# Fitting a helical minibinder to a DUF2513 domain-containing protein

How can a small helical protein cover a patch of greasy side chains while also satisfying the charged and polar groups around it? That is the problem posed by this site on a DUF2513 domain-containing protein, where strands carry aliphatic and aromatic residues beside glutamates, a lysine and polar loops. All structures and binding effects described here are computed, not measured.

Target sequence: MKFNPEIARDILLDIEELHQHPESFVFSTSEKFNRAKKYDIDSISYHCDKLAEAGYIKWEPQYASDVLYIGFIGGITYDGHQFLETVRSEKIWRETKARTKKLGVVTINILSQIASNIISEMINGPK

Starting binder: NKYERVAKAFVNLVKGYDFSKEDHAQLKELLEEFVDAVEELKKNGGSDEEFEEAYEKFEKKVKKFIKEWLERQ

Structure prediction before any mutation:
């Protein structure tokens, strides 16, 4: 399955709104999400896996026979909040996607670096 | 907490059987019904007895499903 940065960002924004610390946000279908409910459950679980691998969310999926039965999201990590703040602005997000498209490679690490560079340019000026 | 333990135990139980894709779909529906019941009780401030009833109902449905599945084998 191909990584889609729109899905990853939608999930993070939804977790921020739906997760009630210190309890897990619990889901078994896409219908529990706001923005991400439009994606199928396999896409949601894949992107949760990638966000967890990046260290951005606490994620405890329960699979049987390669099917997600239930997912527990313990919250967004410190690094996840930092990433979300860099991509929250629609203006920064649009520019981040445009720069990553030119590279032809889309990973969370590349997105994070590009978004951080755009913010630095806004604060300190281009160069 | 008991909610997470029950859900995880259920999924571990399911892994112990050679269920078909159709069986997994039905078992997932049983879990979804349980999750919805528990989340509703949490939202509405359910009593300990109401939570225990939800757990017992889920366990009974799972046991019935597995018993019927074994009879088909």
């Amino acid at each position: 399955m191909k990584f889609n940065p729109e899905i990853a960002r939608d999930i993070l924004l939804d977790i921020e709104e739906l997760h009630q610390h210190p309890e897990s946000f619990v889901f078994s279908t896409s219908e529990k999400f706001n923005r991400a409910k439009k994606y199928d459950i396999d896409s949601i679980s894949y992107h949760c896996d990638k966000l967890a691998e990046a260290g951005y969310i606490k994620w405890e999926p329960q699979y049987a026979s390669d099917v997600l039965y239930i997912g527990f999201i313990g919250g967004i990590t410190y690094d996840g909040h930092q990433f979300l703040e860099t991509v929250r602005s629609e203006k920064i997000w649009r520019e981040t996607k445009a720069r990553t498209k030119k590279l032809g490679v889309v990973t969370i690490n590349i997105l994070s670096q590009i978004a951080s560079n755009i913010i630095s340019e806004m604060i300190n000026g281009p160069k | 907490n008991k909610y997470e333990r029950v859900a995880k135990a259920f999924v571990n139980l399911v892994k112990g059987y050679d269920f078909s894709k159709e069986d997994h779909a039905q078992l997932k529906e049983l879990l979804e019904e349980f999750v919805d019941a528990v989340e509703e009780l949490k939202k509405n401030g359910g009593s300990d007895e109401e939570f225990e009833e939800a757990y017992e109902k889920f366990e009974k449905k799972v046991k019935k499903f597995i018993k019927e599945w074994l009879e088909r084998q």

At the start, the binder's first helix lies against target V26, Q62, A64, Y69, I70 and F72, and its second helix also meets Y69 and I70. Binder K8 and K42 form salt bridges with target E60 and E23, respectively. Each round alters the baseline, the best binder so far, and is compared with it.

## Round 1: K15->F

Q: What happens when binder K15 becomes aromatic?

A: K15->F is predicted to be strongly deleterious. The lysine rests against target A64, whereas the phenylalanine variant yields no reliable bound arrangement. A rigid ring may be harder to accommodate than a flexible chain, but there are no dependable contacts to check this against. K15 stays.

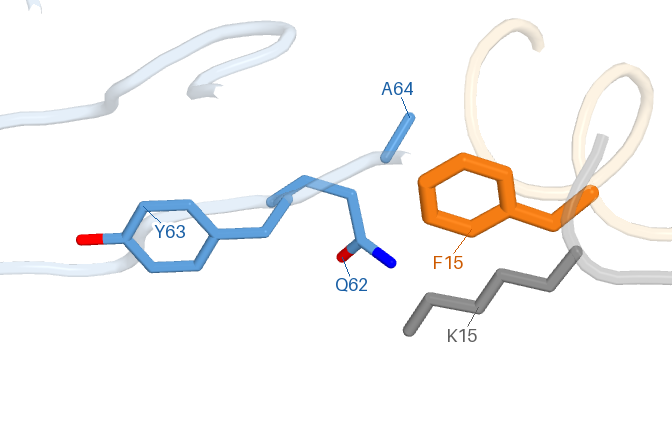
K15->F near target Q62, Y63 and A64, with the old side chain gray, the new one orange and target residues blue. Only one of the repeated predictions is pictured each time, with dashes for its possible hydrogen bonds; the discussion ignores those that don't recur across predictions.

## Round 2: V35->I

Q: What does an extra carbon at binder position 35 do?

A: V35->I is predicted to be neutral. Valine only grazes target V26 and I70, while isoleucine packs against both, and binder D36 gains a salt bridge to target K32. The closer fit brings no clear advantage, so the baseline is unchanged.

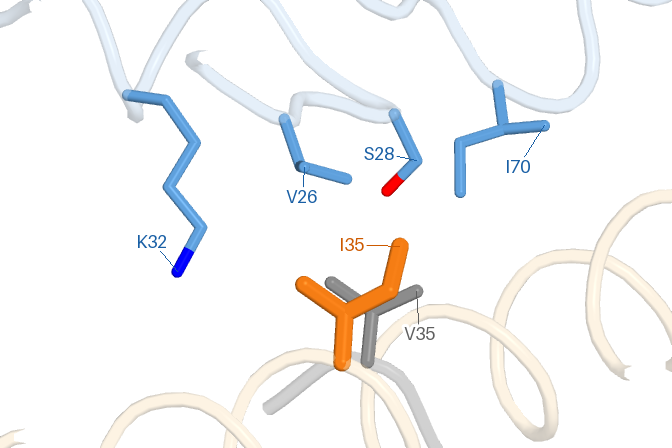
V35->I with target V26, S28, K32 and I70.

## Round 3: E39->R

Q: How does reversing the charge of binder E39 play out?

A: Computed binding holds level with E39->R. Glutamate brushes target V26 and K32; arginine lies against K32, bringing like charges together. Binder D36 meanwhile pairs with that lysine, perhaps offsetting the repulsion. The substitution is not kept.

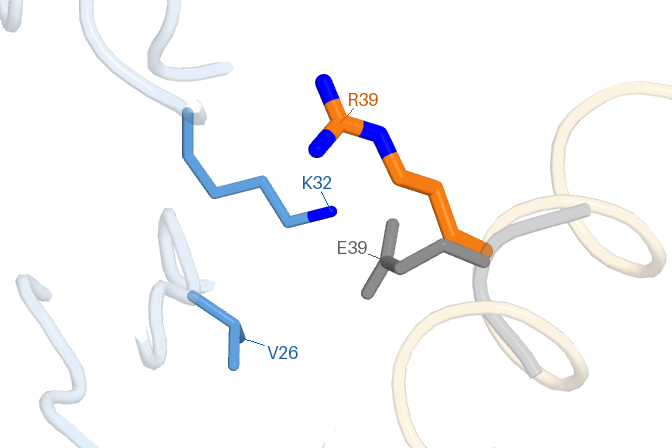
E39->R with target V26 and K32.

## Round 4: K8->L

Q: What follows from making binder K8 hydrophobic?

A: Computed binding goes down with K8->L. Lysine forms a salt bridge with target E60 and lies along Q62 and F72. Leucine retains only Q62, and binder K15 loses touch with target A64. The lost charge pair and packing may both contribute. K8 remains.

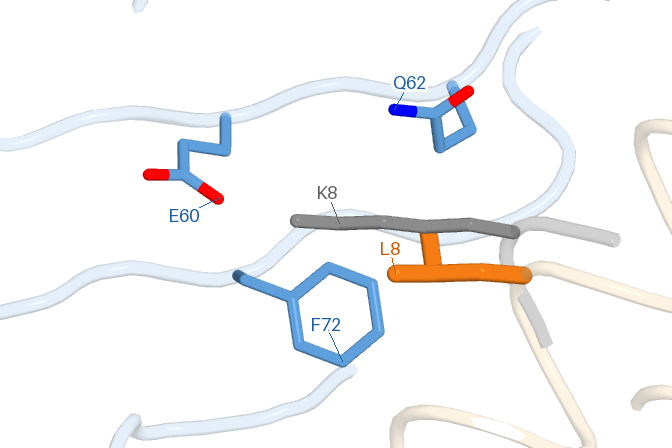
K8->L with target E60, Q62 and F72.

## Round 5: A7->L

Q: What is the effect of enlarging binder A7?

A: A7->L is predicted to be beneficial. Alanine contacts target I70, and leucine extends to F72 as well, plausibly covering more of the nonpolar strand surface. Elsewhere, binder D36 pairs with target K32 and binder E4 no longer sits close to the like-charged target E60, although binder K28 loses its hydrogen bond to the backbone of target S28. This design becomes the baseline.

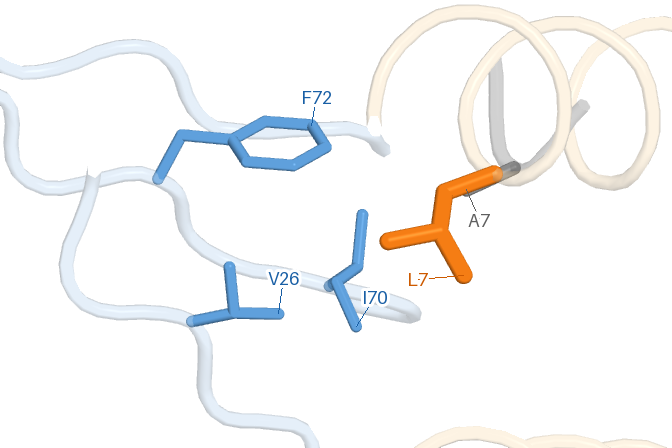
A7->L with target V26, I70 and F72.

## Round 6: K15->A

Q: How does the binder respond to shortening K15?

A: K15->A leaves computed binding about the same. Alanine still meets target A64, and binder V11 picks up target Y63. Together with round 1, this suggests that the position can do without its charge but has trouble housing a ring. The baseline keeps K15.

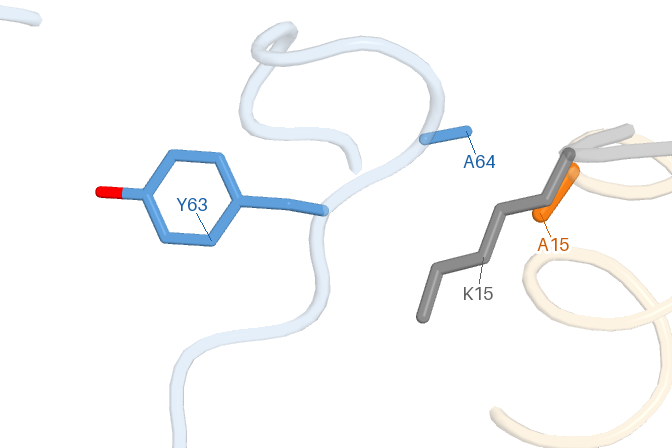
K15->A with target Y63 and A64.

## Round 7: K28->Y

Q: What does tyrosine do in place of binder K28?

A: The modelled interface deteriorates with K28->Y. Lysine hydrogen-bonds to the backbone of target L68 and packs against Y69. Tyrosine keeps Y69 but bonds to the backbone of target S28, leaning on S28 and T29. Binder L27 loses target Y69 and binder L31 loses target I70, so the ring may disturb the seating of the second helix. K28 stays.

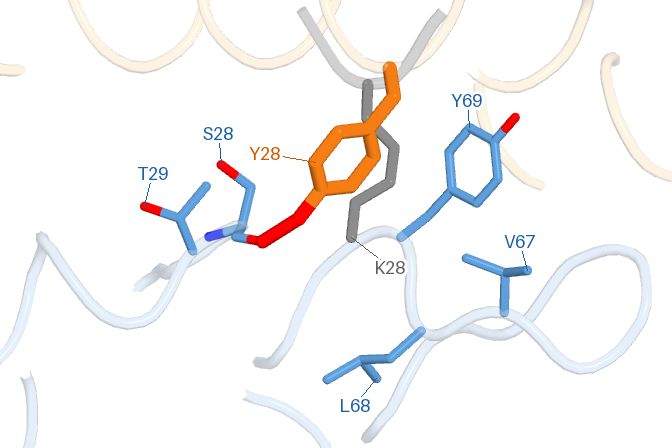
K28->Y with target S28, T29, V67, L68 and Y69.

## Round 8: K8->T

Q: How does a small polar residue fare at binder position 8?

A: K8->T is predicted to be neutral. The salt bridge to target E60 disappears, and threonine only skims Q62 and F72. The bridge therefore seems dispensable on this baseline, and its loss alone is a doubtful explanation for round 4. The substitution is not adopted.

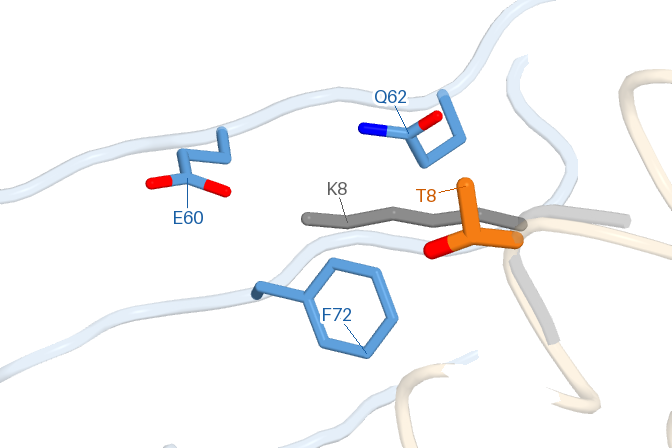
K8->T with target E60, Q62 and F72.

## Round 9: V35->I

Q: What does V35->I do on the baseline that carries L7?

A: Computed binding goes up. Valine lightly touches target K32 and I70, and isoleucine is similarly loose against V26, S28 and K32, so its own contacts explain little. The gain may be indirect: binder V11 reaches target I70, binder K28 regains the target S28 backbone, and binder E32 hydrogen-bonds to target T29. I35 joins the baseline, and the contrast with round 2 shows that context can matter.

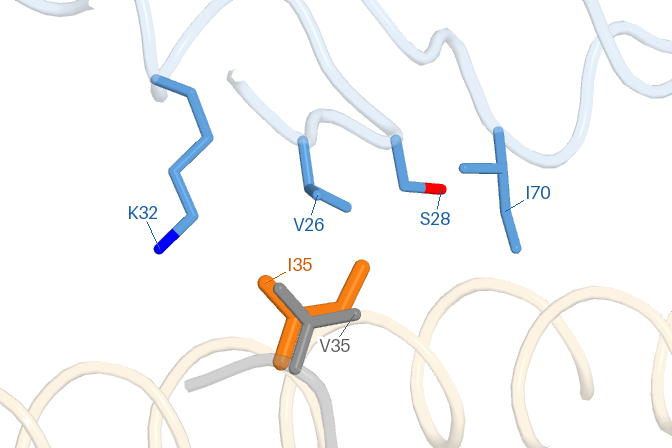
V35->I with target V26, S28, K32 and I70.

## Round 10: E52->Q

Q: What comes of removing the charge from binder E52?

A: E52->Q makes no appreciable difference to computed binding. This position lies in the third helix, and neither side chain makes a lasting contact with the target. The baseline stands.

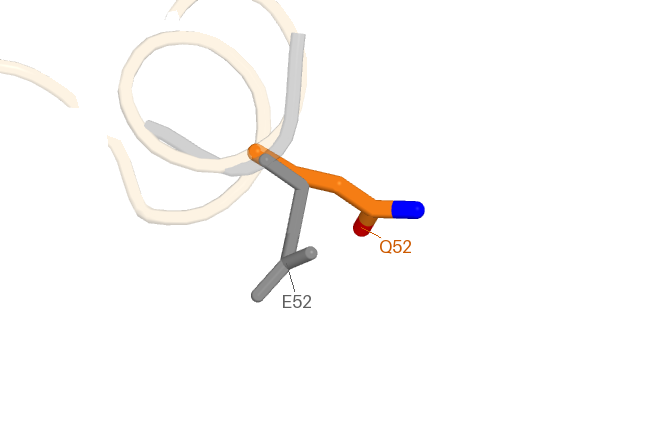
E52->Q, with no target residue near enough to draw.

## Round 11: E4->R + L7->V + E32->N + K67->E

Q: How do these substitutions across the binder's helices combine?

A: The modelled interface deteriorates sharply. R4 adds a salt bridge to target E60 and V7 still meets I70 and F72, but N32 gives up the hydrogen bond to target T29. Binder position 67 stays out of contact. Binder V11 and L31 both lose target I70, and binder K8 loses target F72. Thinner hydrophobic packing may be responsible, though no single substitution can be blamed. None is kept.

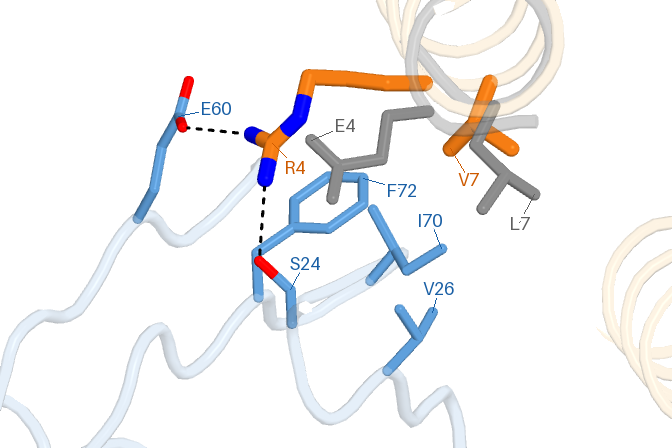
E4->R + L7->V with target S24, V26, E60, I70 and F72.

## Round 12: E39->D

Q: What results from shortening the acid at binder position 39?

A: E39->D is predicted to be neutral. Glutamate merely grazes target V26, whereas aspartate forms a salt bridge with target K32. Binder D36 already pairs with that lysine, so another acid may add little. E39 remains for this baseline.

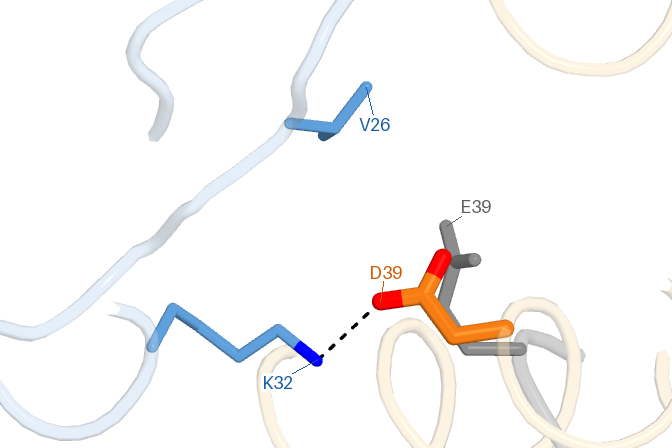
E39->D with target V26 and K32.

## Round 13: L7->M + K8->Y + V11->F + E32->H

Q: What do methionine and these ring-bearing residues do together?

A: Computed binding goes down steeply. M7 adds target V26, Y8 hydrogen-bonds to target E60 in place of the salt bridge, and H32 keeps a hydrogen bond to target T29. F11 gains target Y63 and A64 but loses I70, while binder V14 and K15 come away from A64. Extra bulk may unseat the first helix, although the individual effects cannot be separated. The baseline is retained.

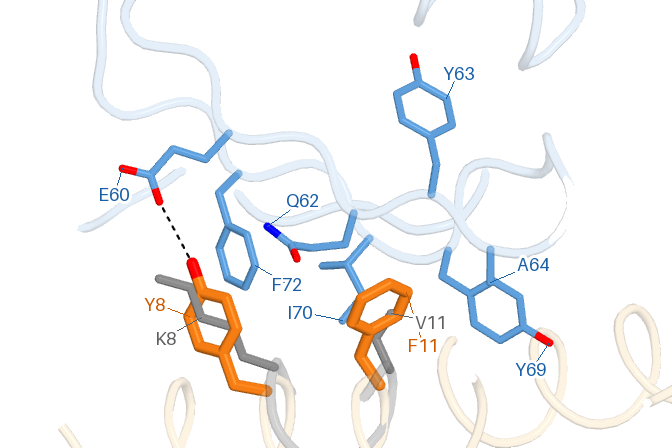
V11->F + K8->Y with target E60, Q62, Y63, A64, Y69, I70 and F72.

## Round 14: E4->L

Q: How does leucine compare with glutamate at binder position 4?

A: E4->L is predicted to be deleterious. Both residues contact target F72, but leucine cannot make glutamate's hydrogen bond to target S24. That loss may matter in this setting, as may the shape of leucine. The substitution is dropped.

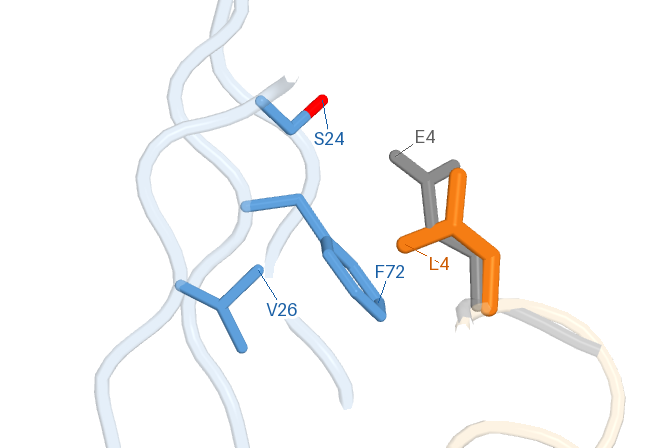
E4->L with target S24, V26 and F72.

## Round 15: K8->R + L27->N + E32->Y + K42->E

Q: What is the joint effect of these changes in charge and polarity?

A: The modelled interface deteriorates. R8 preserves the contacts with target E60 and F72, and N27 still meets target Y69, though with a more polar surface. Y32 touches target T29 without the hydrogen bond, and E42 forfeits the salt bridge to target E23. Binder E39 replaces D36 as the partner of target K32. Several of these changes could be costly, and none is carried forward.

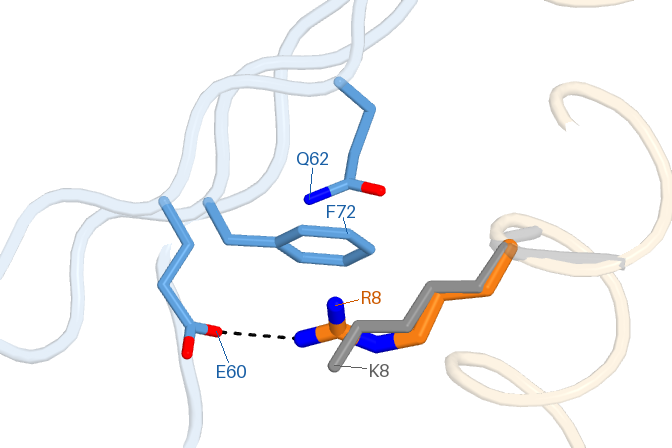
K8->R with target E60, Q62 and F72.

## Round 16: Y3->F + E4->V + L31->A + E39->D

Q: How does the binder fare with this set of smaller side chains?

A: The modelled interface improves. F3 packs against target V26, which tyrosine only brushed, and V4 keeps target F72 without bonding to S24. A31 gives up leucine's packing on target S28, Y69 and I70, while D39 pairs with target K32. Binder K28 gains target V67 and a backbone hydrogen bond to target S28.

Less bulk may let the helices settle closer, but the credit belongs to the group: E39->D alone is neutral in round 12, and the others are not isolated. V4 also shows that the S24 bond lost in round 14 is not always needed. All four enter the baseline.

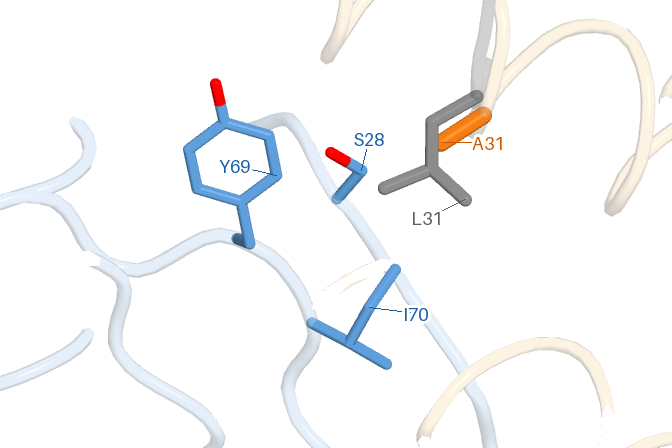
L31->A with target S28, Y69 and I70.

## Round 17: F10->W + V11->Y + E32->L + D36->N

Q: What happens when larger aromatics accompany the removal of acids?

A: The combination is predicted to be strongly deleterious. W10 adds target I70, while Y11 loses it and hydrogen-bonds to the backbone of target Y63. L32 abandons glutamate's hydrogen bonds to target S28, T29 and K32, and N36 loses the salt bridge to K32. Crowding and lost polar pairing are both plausible causes. The baseline does not change.

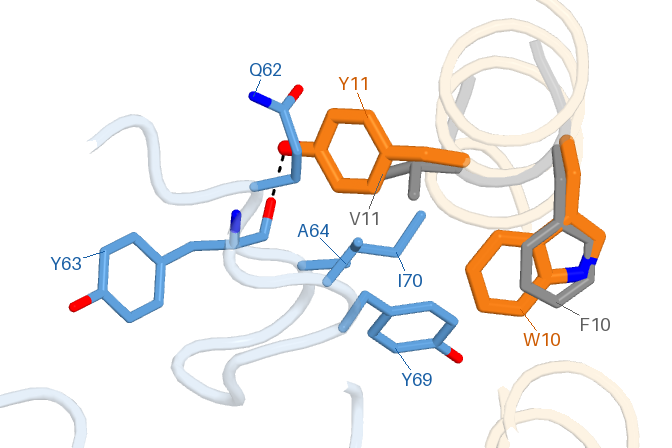
V11->Y + F10->W with target Q62, Y63, A64, Y69 and I70.

## Round 18: E32->H

Q: What does histidine alone do at binder position 32?

A: Computed binding barely moves with E32->H. Glutamate's hydrogen bonds to target S28, T29 and K32 give way to packing against target T29, E31 and K32. Those bonds appear replaceable, so their loss alone may not explain round 17. E32 stays.

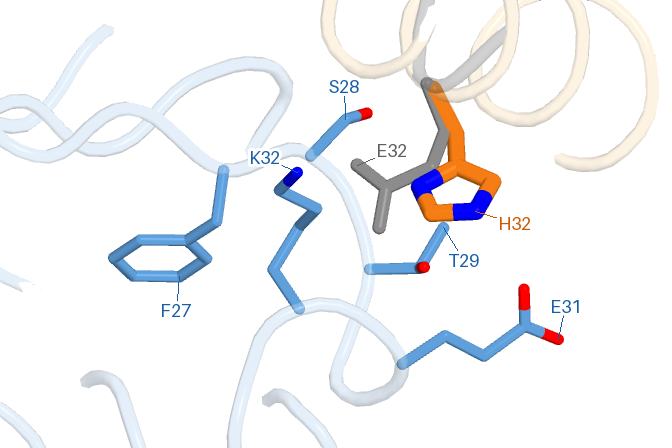
E32->H with target F27, S28, T29, E31 and K32.

## The resulting design

The best design comes from round 16 and carries Y3->F + E4->V + A7->L + L31->A + V35->I + E39->D. Its computed binding is far better than that of the starting binder, and its interface is predicted with confidence.

Final binder: NKFVRVLKAFVNLVKGYDFSKEDHAQLKELAEEFIDAVDELKKNGGSDEEFEEAYEKFEKKVKKFIKEWLERQ

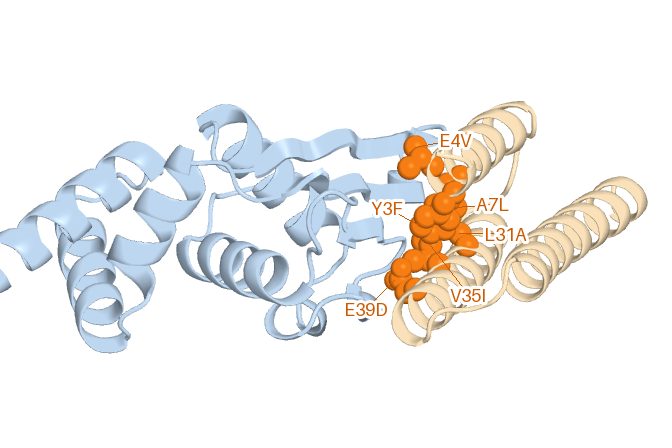
The final complex, with the target pale blue, the binder pale orange and side chains that differ from the start as orange spheres.

## What this target wants from a binder

The predictions favor closely fitted nonpolar side chains over target V26, Y69, I70 and F72. Binder L7 spans I70 and F72, while F10, V11, V14, H24 and L27 gather around Y69. Isoleucine at binder position 35 helps once L7 is present, and F3, V4 and A31 are supported as part of a group.

Around this core, the predictions favor a slender lysine at binder position 28 that can reach the target backbone. Binder K8 pairs with target E60, binder K42 with target E23, and binder D36 and D39 with target K32. These charge matches suit the site, but a salt bridge is no guarantee of better computed binding. Threonine is tolerated at binder position 8, alanine at 15 and histidine at 32.

The predictions argue against phenylalanine at binder position 15, tyrosine at 28, and leucine at 4 or 8. Aromatics at 11 are also suspect, though they are tried only in combinations. Every variant in which binder position 11 or 31 is seen to lose target I70 entirely fares worse, so added bulk is best judged by what it does to the neighboring contacts.